The target was 6,7-dimethyl-8-ribityllumazine synthase.

Target sequence: MGQTFEGHLVAEGLKVGIVVGRFNEFITSKLLGGAEDALRRHGASEADVDVAWVPGAFEIPFAAKKMAESGKYDAIITLGTVIRGSTPHFDYVCNEVAKGVGALNMSTGIPVIFGVLTTDTIEQAVERAGTKAGNKGWEAAAAAIEMANLSKELSK

Starting nanobody, numbered sequentially along the chain: QVQLVESGGGLVQAGGSLRLSCAASGFTISTHNFWWYRQAPGKEREWVAAINARGDNTWYADSVKGRFTISRDNAKNTVYLQMNSLKPEDTAVYYCNVLVRRRLTLFTDYWGQGTQVTVSA

The two are predicted to dock like this:
Amino acid sequence: MGQTFEGHLVAEGLKVGIVVGRFNEFITSKLLGGAEDALRRHGASEADVDVAWVPGAFEIPFAAKKMAESGKYDAIITLGTVIRGSTPHFDYVCNEVAKGVGALNMSTGIPVIFGVLTTDTIEQAVERAGTKAGNKGWEAAAAAIEMANLSKELSK
Amino acid sequence: QVQLVESGGGLVQAGGSLRLSCAASGFTISTHNFWWYRQAPGKEREWVAAINARGDNTWYADSVKGRFTISRDNAKNTVYLQMNSLKPEDTAVYYCNVLVRRRLTLFTDYWGQGTQVTVSA
Repeated sequence: MGQTFEGHLVAEGLKVGIVVGRFNEFITSKLLGGAEDALRRHGASEADVDVAWVPGAFEIPFAAKKMAESGKYDAIITLGTVIRGSTPHFDYVCNEVAKGVGALNMSTGIPVIFGVLTTDTIEQAVERAGTKAGNKGWEAAAAAIEMANLSKELSK
Repeated sequence: QVQLVESGGGLVQAGGSLRLSCAASGFTISTHNFWWYRQAPGKEREWVAAINARGDNTWYADSVKGRFTISRDNAKNTVYLQMNSLKPEDTAVYYCNVLVRRRLTLFTDYWGQGTQVTVSA
């Protein structure tokens, strides 16, 4: 019989870094609120969650890299909002952020969760930054908890 | 204790105007973003407008852009929604919302109890 490995949704004892873009702050602040709420509800201590604000989504991979390489965190959550028409060079920003975050998982060996909204309209972004059931930041934090714990199980 | 109390709703004919107020207590609004939402009977709550803490950025849903204006008066600890050119489709309960950092909670959404706006044809 093979083993089944699972990451439980228990954040007690986890250290988590969050990178959040300031551009479209009325949305990204709701994403951050959702992420912090999910961490708290799963047992994270306020003292174990660090937040770094960057100007916009394009700067997320740089800060996430610094946090991931510090050795202080079990997972990194990246939060941002990129809206077509309101974010210059929409396709460039979306591609660079996704590539940068994806690359960090491979190069650092710790989970770096992609919680960046990429939408065609403001209303779409607002809908995905709503209540905790429909909040992308909350979902990203839940994924971060699961992946941090799964990573520990796989490394035994 | 953080509280938000909406007022200024009522019955108005299409084409008319109303000004909603959101009076905040238990904190000073000067460092907080505010949102207005609305909920028509049988529908999900939908976003209407937002204003940042400084008051220099505002955002609006497409359905209200050009007709509604969000504003704030930090001295009165109050946020406003000026609603012009009202349509029957604007009929809803209007809620204000703020995201506040609390010592025991990193961030908490607070909602008012809402104020009814009814626009007759």

All structures and binding effects described here are model predictions, and none was measured in an experiment.

For the L99S variant, the predicted strength of binding shrank. Leu99, in the binder's CDR3, had only grazed Ser29 and Lys30 of the target, yet with serine there the model could not place the nanobody reliably. Such light contact does not readily explain the loss. The leucine may have sheltered the edge of the interface or supported the loop, neither of which a small polar side chain would do well. The starting design remained the parent.

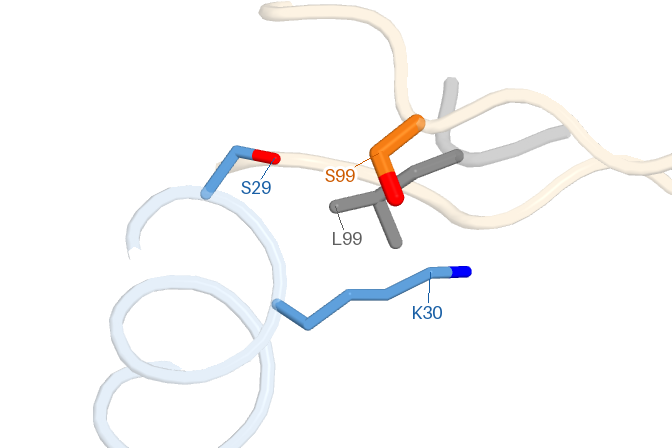
L99S beside target Ser29 and Lys30, with the old side chain in gray, the new one in orange and the target's residues in blue. These views use one predicted model apiece and draw its polar contacts as dashes; the description keeps to bonds found in a majority of the models.

When R101K was introduced into the parent, predicted binding held about steady. Arg101 of CDR3 had no consistent partner on the target, whereas the lysine formed a salt bridge with target Glu36. An ion pair near solvent often earns little, because both charges must give up some water and the flexible side chain must settle in one position. That may be why the new contact brought no clear gain, and Arg101 was retained.

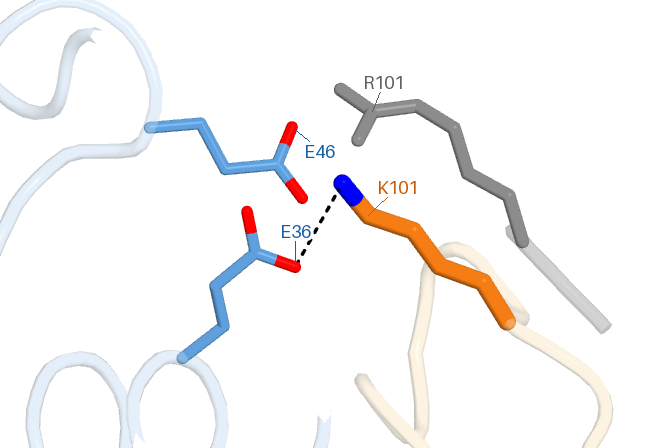
R101K with Glu36 and Glu46 of the target.

The model's verdict on D109N was sharply reduced binding. Asp109, toward the end of CDR3, had formed a salt bridge with target Lys30, and the variant had no dependable binding mode. Asparagine is nearly the same size as aspartate and can still hydrogen bond, but it is neutral. This pointed to the negative charge as the important feature, and the aspartate stayed.

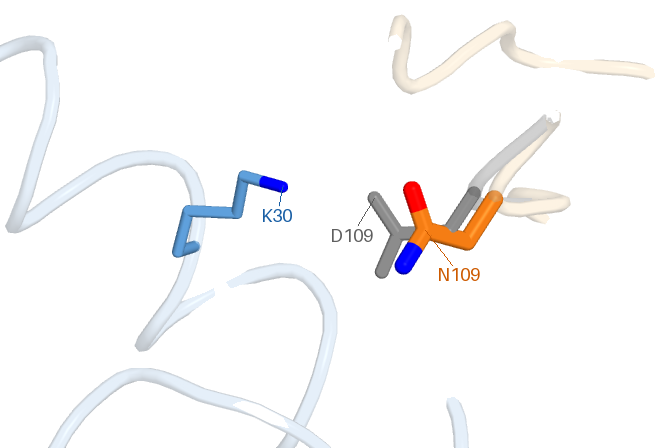
D109N, laid onto the parent's pose, near target Lys30.

W59I was predicted to disfavor complex formation strongly. Trp59 of CDR2 had rested against target Phe26, a ring also contacted by the binder's Trp35, Trp47 and Ala50. With isoleucine, no convincing complex emerged. Isoleucine is hydrophobic too, but it is shorter and branched and lacks the broad face of an indole, so it probably left one wall of the pocket around Phe26 incomplete. The substitution was dropped.

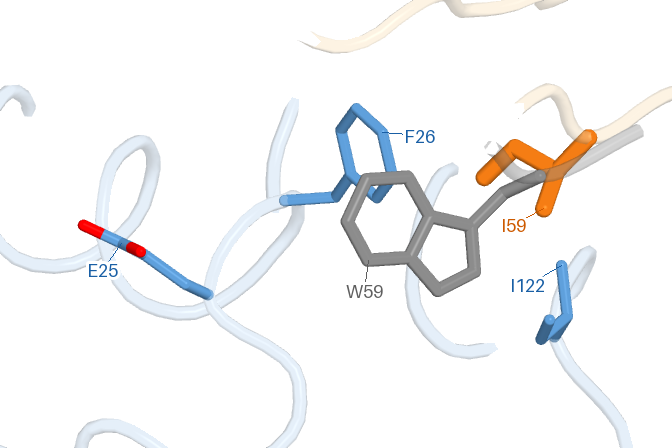
W59I with target Glu25, Phe26 and Ile122.

Carrying N97H and D109N together, the binder fell far short of the parent in predicted binding. Both positions had engaged target Lys30, Asn97 at the base of CDR3 through a hydrogen bond and Asp109 through its salt bridge, and the variant could not be docked with any certainty. Since D109N had been very damaging alone, this result said little about histidine, except that it did not rescue the loss. Neither substitution was kept.

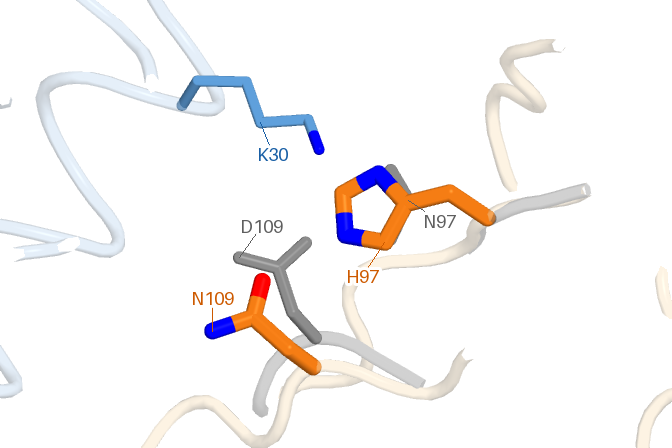
N97H and D109N, overlaid on the parent's pose, around target Lys30.

L106T left predicted affinity essentially unchanged. Leu106 of CDR3 had brushed target Glu46, and the threonine instead brushed target Arg40. Neither side chain was much engaged, which would explain why exchanging a hydrophobic residue for a smaller, more polar one mattered so little. The parent kept its leucine.

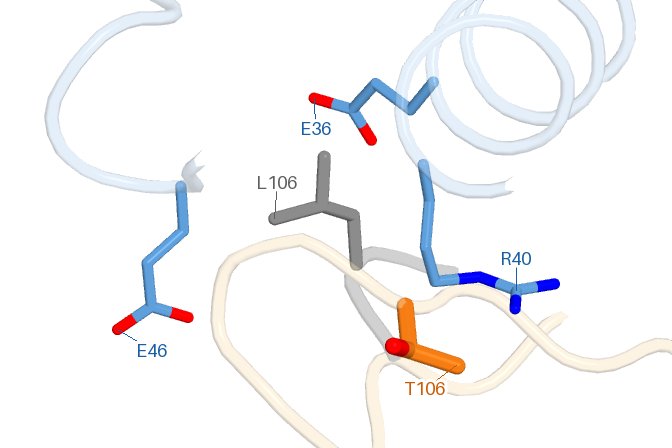
L106T with target Glu36, Arg40 and Glu46.

For the N97K variant, computed binding strength dropped steeply. The asparagine had hydrogen bonded to target Lys30, and with lysine in its place the model found no trustworthy arrangement of the chains. An asparagine carbonyl can accept a hydrogen bond from an ammonium group, whereas a second lysine can only donate, and it brings a like charge and extra length. Repulsion and crowding were both plausible causes, and Asn97 was retained.

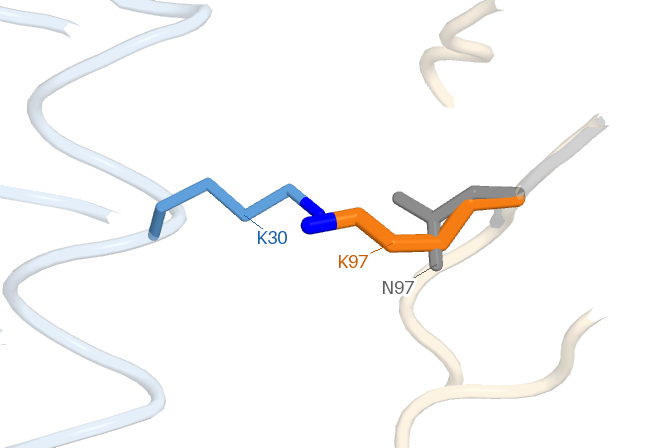
N97K, placed on the parent's pose, next to target Lys30.

When A50F was introduced, predicted binding declined severely. Ala50 of CDR2 had lain against target Phe26, and the variant lost any well-defined docking position. Another aromatic ring might seem a natural partner for Phe26, but the alanine sat among tryptophans that already enclosed it. Most likely its small size left the space that the target's ring needed, and phenylalanine filled that space. The substitution was discarded.

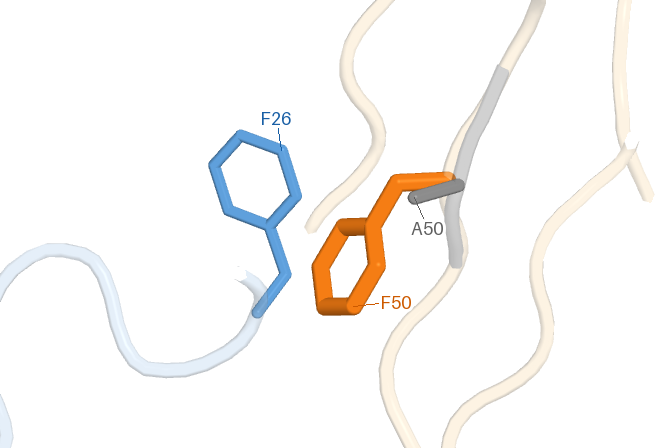
A50F, superimposed on the parent's pose, with target Phe26.

The verdict on T105R and L106F, made together in CDR3, was improved binding in the prediction. Thr105 had lightly touched target Arg40 and Glu46, and the arginine kept only a slight contact with Glu46. The change at 106 was more extensive. Where leucine had skimmed Glu46, phenylalanine nestled against target Glu36, Arg40, Glu46 and Val49, and its backbone hydrogen bonded to Glu46. Long charged side chains have aliphatic stems that, together with a valine, can make a good seat for a ring.

Next door, the binder's Phe107 gained a backbone hydrogen bond to target Glu36 and lost contact with Gly33, while framework Asp62 came to rest against target Glu123. The contacts suggested Phe106 as the larger contributor, but this variant could not separate the two substitutions. Both were carried forward in the new parent.

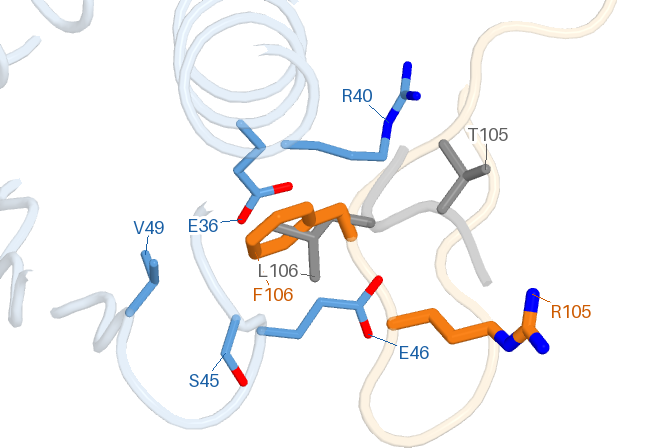
T105R and L106F with target Glu36, Arg40, Ser45, Glu46 and Val49.

T108N was predicted to leave complex formation largely unaffected. Thr108 of CDR3 had made no lasting contact with the target, and the asparagine only just reached target Arg40. The binder's Arg105 also picked up a backbone hydrogen bond to target Glu46. These peripheral adjustments did not add up to a clear advantage, so the parent was unchanged.

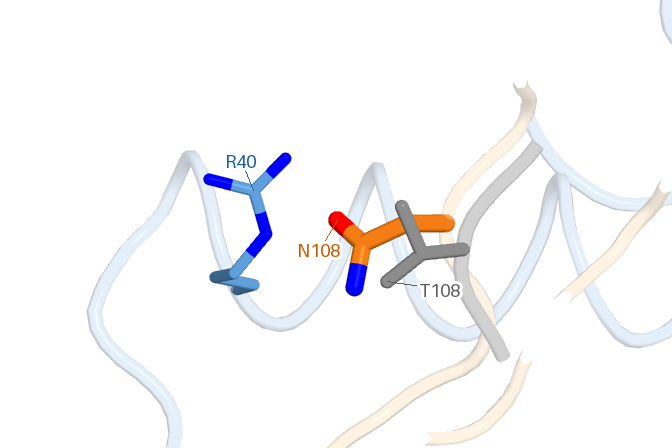
T108N near target Arg40.

With D109Q, the binder greatly underperformed the parent in modelled binding. The salt bridge from Asp109 to target Lys30 was no longer possible, and the model again failed to settle on a complex. Glutamine offers the same amide as asparagine with a longer reach. That neither could stand in for aspartate strengthened the inference that Lys30 needed a negative partner here, and Asp109 stayed.

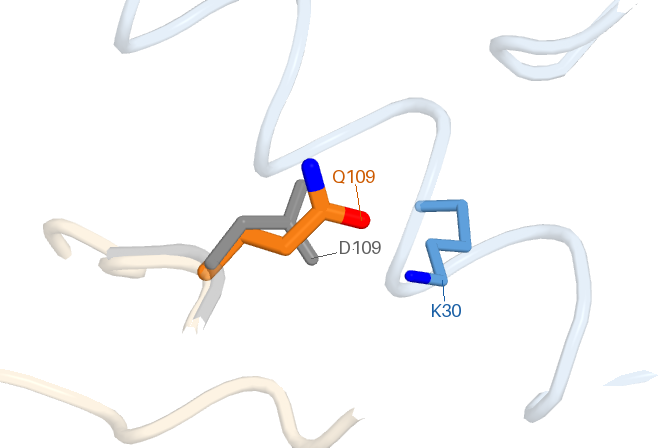
D109Q, laid onto the parent's pose, near target Lys30.

F107S raised predicted affinity. Phe107 of CDR3 had leaned on target Leu32 and made a backbone hydrogen bond to Glu36. Serine gave up the hydrophobic contact but kept that bond, added another from its backbone to target Arg40, and used its hydroxyl to hydrogen bond to Glu36. The binder's Leu99 also lost its packing against target Lys30, a cost the variant evidently tolerated. A small polar residue probably suited this charged stretch of helix better than a second bulky ring beside Phe106. This variant became the parent.

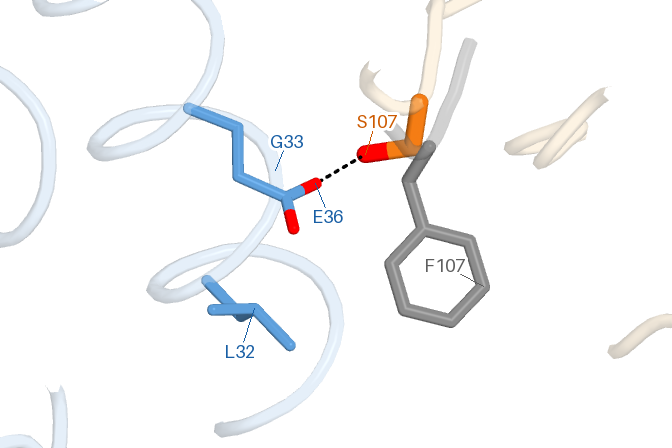
F107S with target Leu32, Gly33 and Glu36.

For the F106H variant, binding was predicted to weaken. Histidine hydrogen bonded to target Arg40 and lay against it, but lost the phenylalanine's contacts with Glu36, Glu46 and Val49, along with the backbone bond to Glu46. The binder's Arg105 found a hydrogen bond to the backbone of target Val49, while Ser107 lost its backbone bond to Glu36. The smaller, more polar ring seemed to fill the site less well, and the new polar contacts did not compensate. Phe106 was retained.

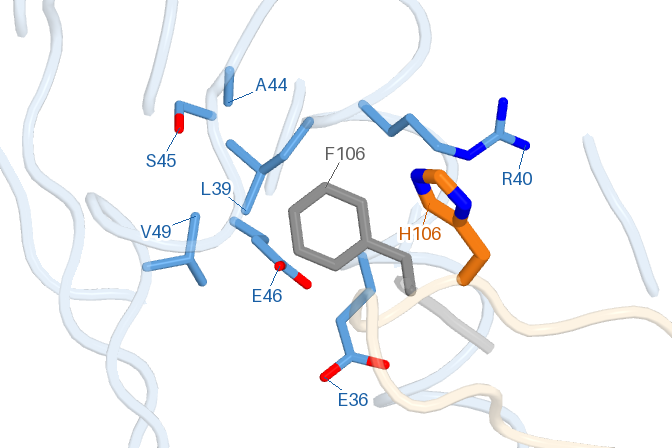
F106H among target Glu36, Leu39, Arg40, Ala44, Ser45, Glu46 and Val49.

When R101K was introduced into this parent, computed binding stayed about level. By now Arg101 had its own salt bridge with target Glu36, and lysine simply reproduced it. The binder's Trp111 gained contact with target Thr131, without evident benefit. Either basic residue appeared adequate at 101, and the arginine stayed.

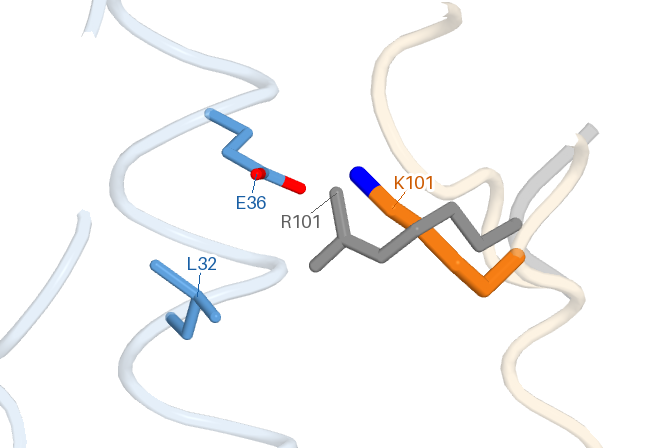
R101K with target Leu32 and Glu36.

The predicted verdict on N57Q combined with F106L was reduced binding. Position 57, in CDR2, had no steady partner on the target as either asparagine or glutamine. Leu106 still contacted target Glu36, Arg40 and Glu46, but it no longer reached Val49, and the backbone hydrogen bond to Glu46 was gone. As with histidine, the replacement apparently could not fill the site as phenylalanine had, although an indirect effect of N57Q could not be excluded. Neither substitution was carried forward.

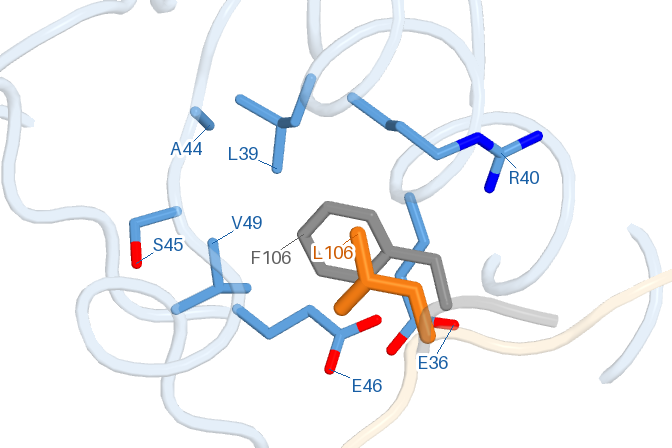
F106L among target Glu36, Leu39, Arg40, Ala44, Ser45, Glu46 and Val49.

N97R was expected, from the model, to disfavor complex formation heavily. In place of a complex with Asn97 hydrogen bonded to target Lys30, the prediction gave no reliable binding geometry. Arginine, like lysine, is long, positive and unable to accept that bond. Every replacement tried here was larger than asparagine, so size and charge could not be disentangled. Asn97 remained.

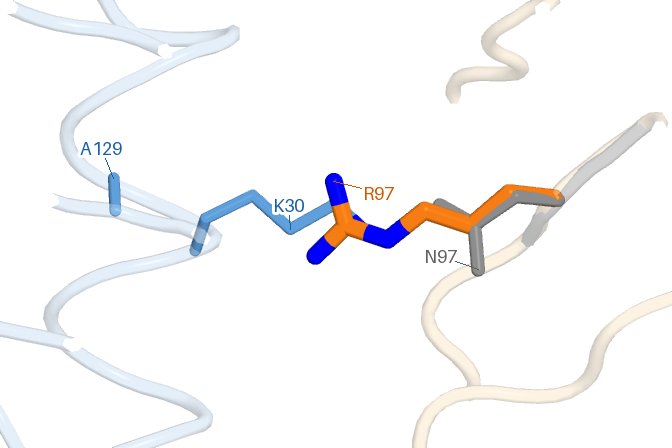
N97R, overlaid on the parent's pose, with target Lys30 and Ala129.

Carrying T108N, the binder outperformed its parent in predicted binding. As before, Thr108 had no stable contact and the asparagine merely grazed target Arg40, so the contacts did not explain the gain. The same substitution had been neutral beside Phe107. With Ser107 as its neighbor, asparagine may have better suited the local backbone conformation, though that is conjecture. The substitution was kept.

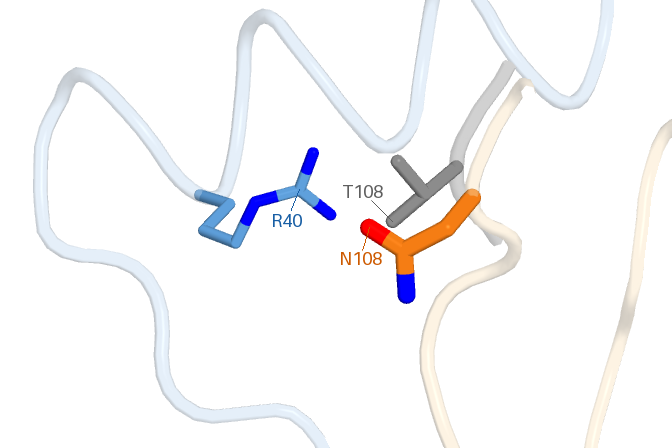
T108N beside target Arg40.

This variant was the best design of the run, and its predicted binding was far better than that of the starting nanobody. It carried T105R, L106F, F107S and T108N, a continuous stretch of CDR3, and its interface was modelled with confidence.

Final sequence: QVQLVESGGGLVQAGGSLRLSCAASGFTISTHNFWWYRQAPGKEREWVAAINARGDNTWYADSVKGRFTISRDNAKNTVYLQMNSLKPEDTAVYYCNVLVRRRLRFSNDYWGQGTQVTVSA

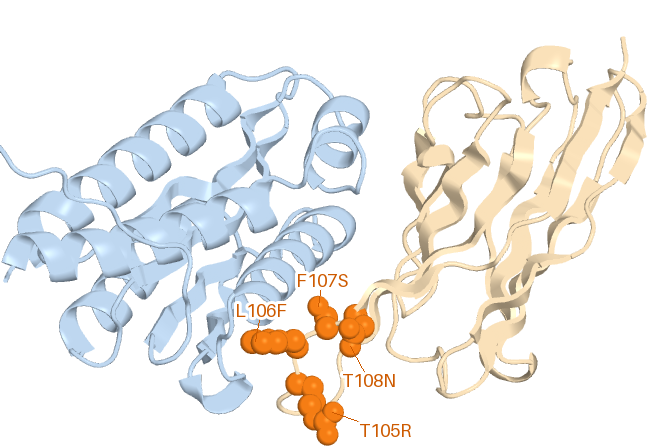
The whole final complex, with the target in pale blue, the binder in pale orange and the side chains that differ from the start as orange spheres.

The predictions favored a binder that enclosed target Phe26 with broad aromatic side chains at 35, 47 and 59 and a small one at 50. Trp35 and Trp47 were never varied, but Trp35 also hydrogen bonded to the Phe26 backbone, and Trp47 extended the contact to target Ile122, Glu123 and Val126. Target Lys30 was best served by a compact, neutral hydrogen-bond acceptor at binder position 97 and a negative charge at 109, with leucine preferred to serine nearby at 99.

Further along the target, the predictions favored phenylalanine at binder position 106, seated among Glu36, Arg40, Glu46 and Val49, and serine at 107 to hydrogen bond with Glu36. Asparagine at 108 helped only once that serine was present. Either arginine or lysine served at 101, and the contribution of Arg105 was never isolated. The changes to avoid, according to the model, were adding bulk at 50, shrinking the aromatic residue at 59 or 106, placing a long basic side chain at 97 and neutralizing Asp109.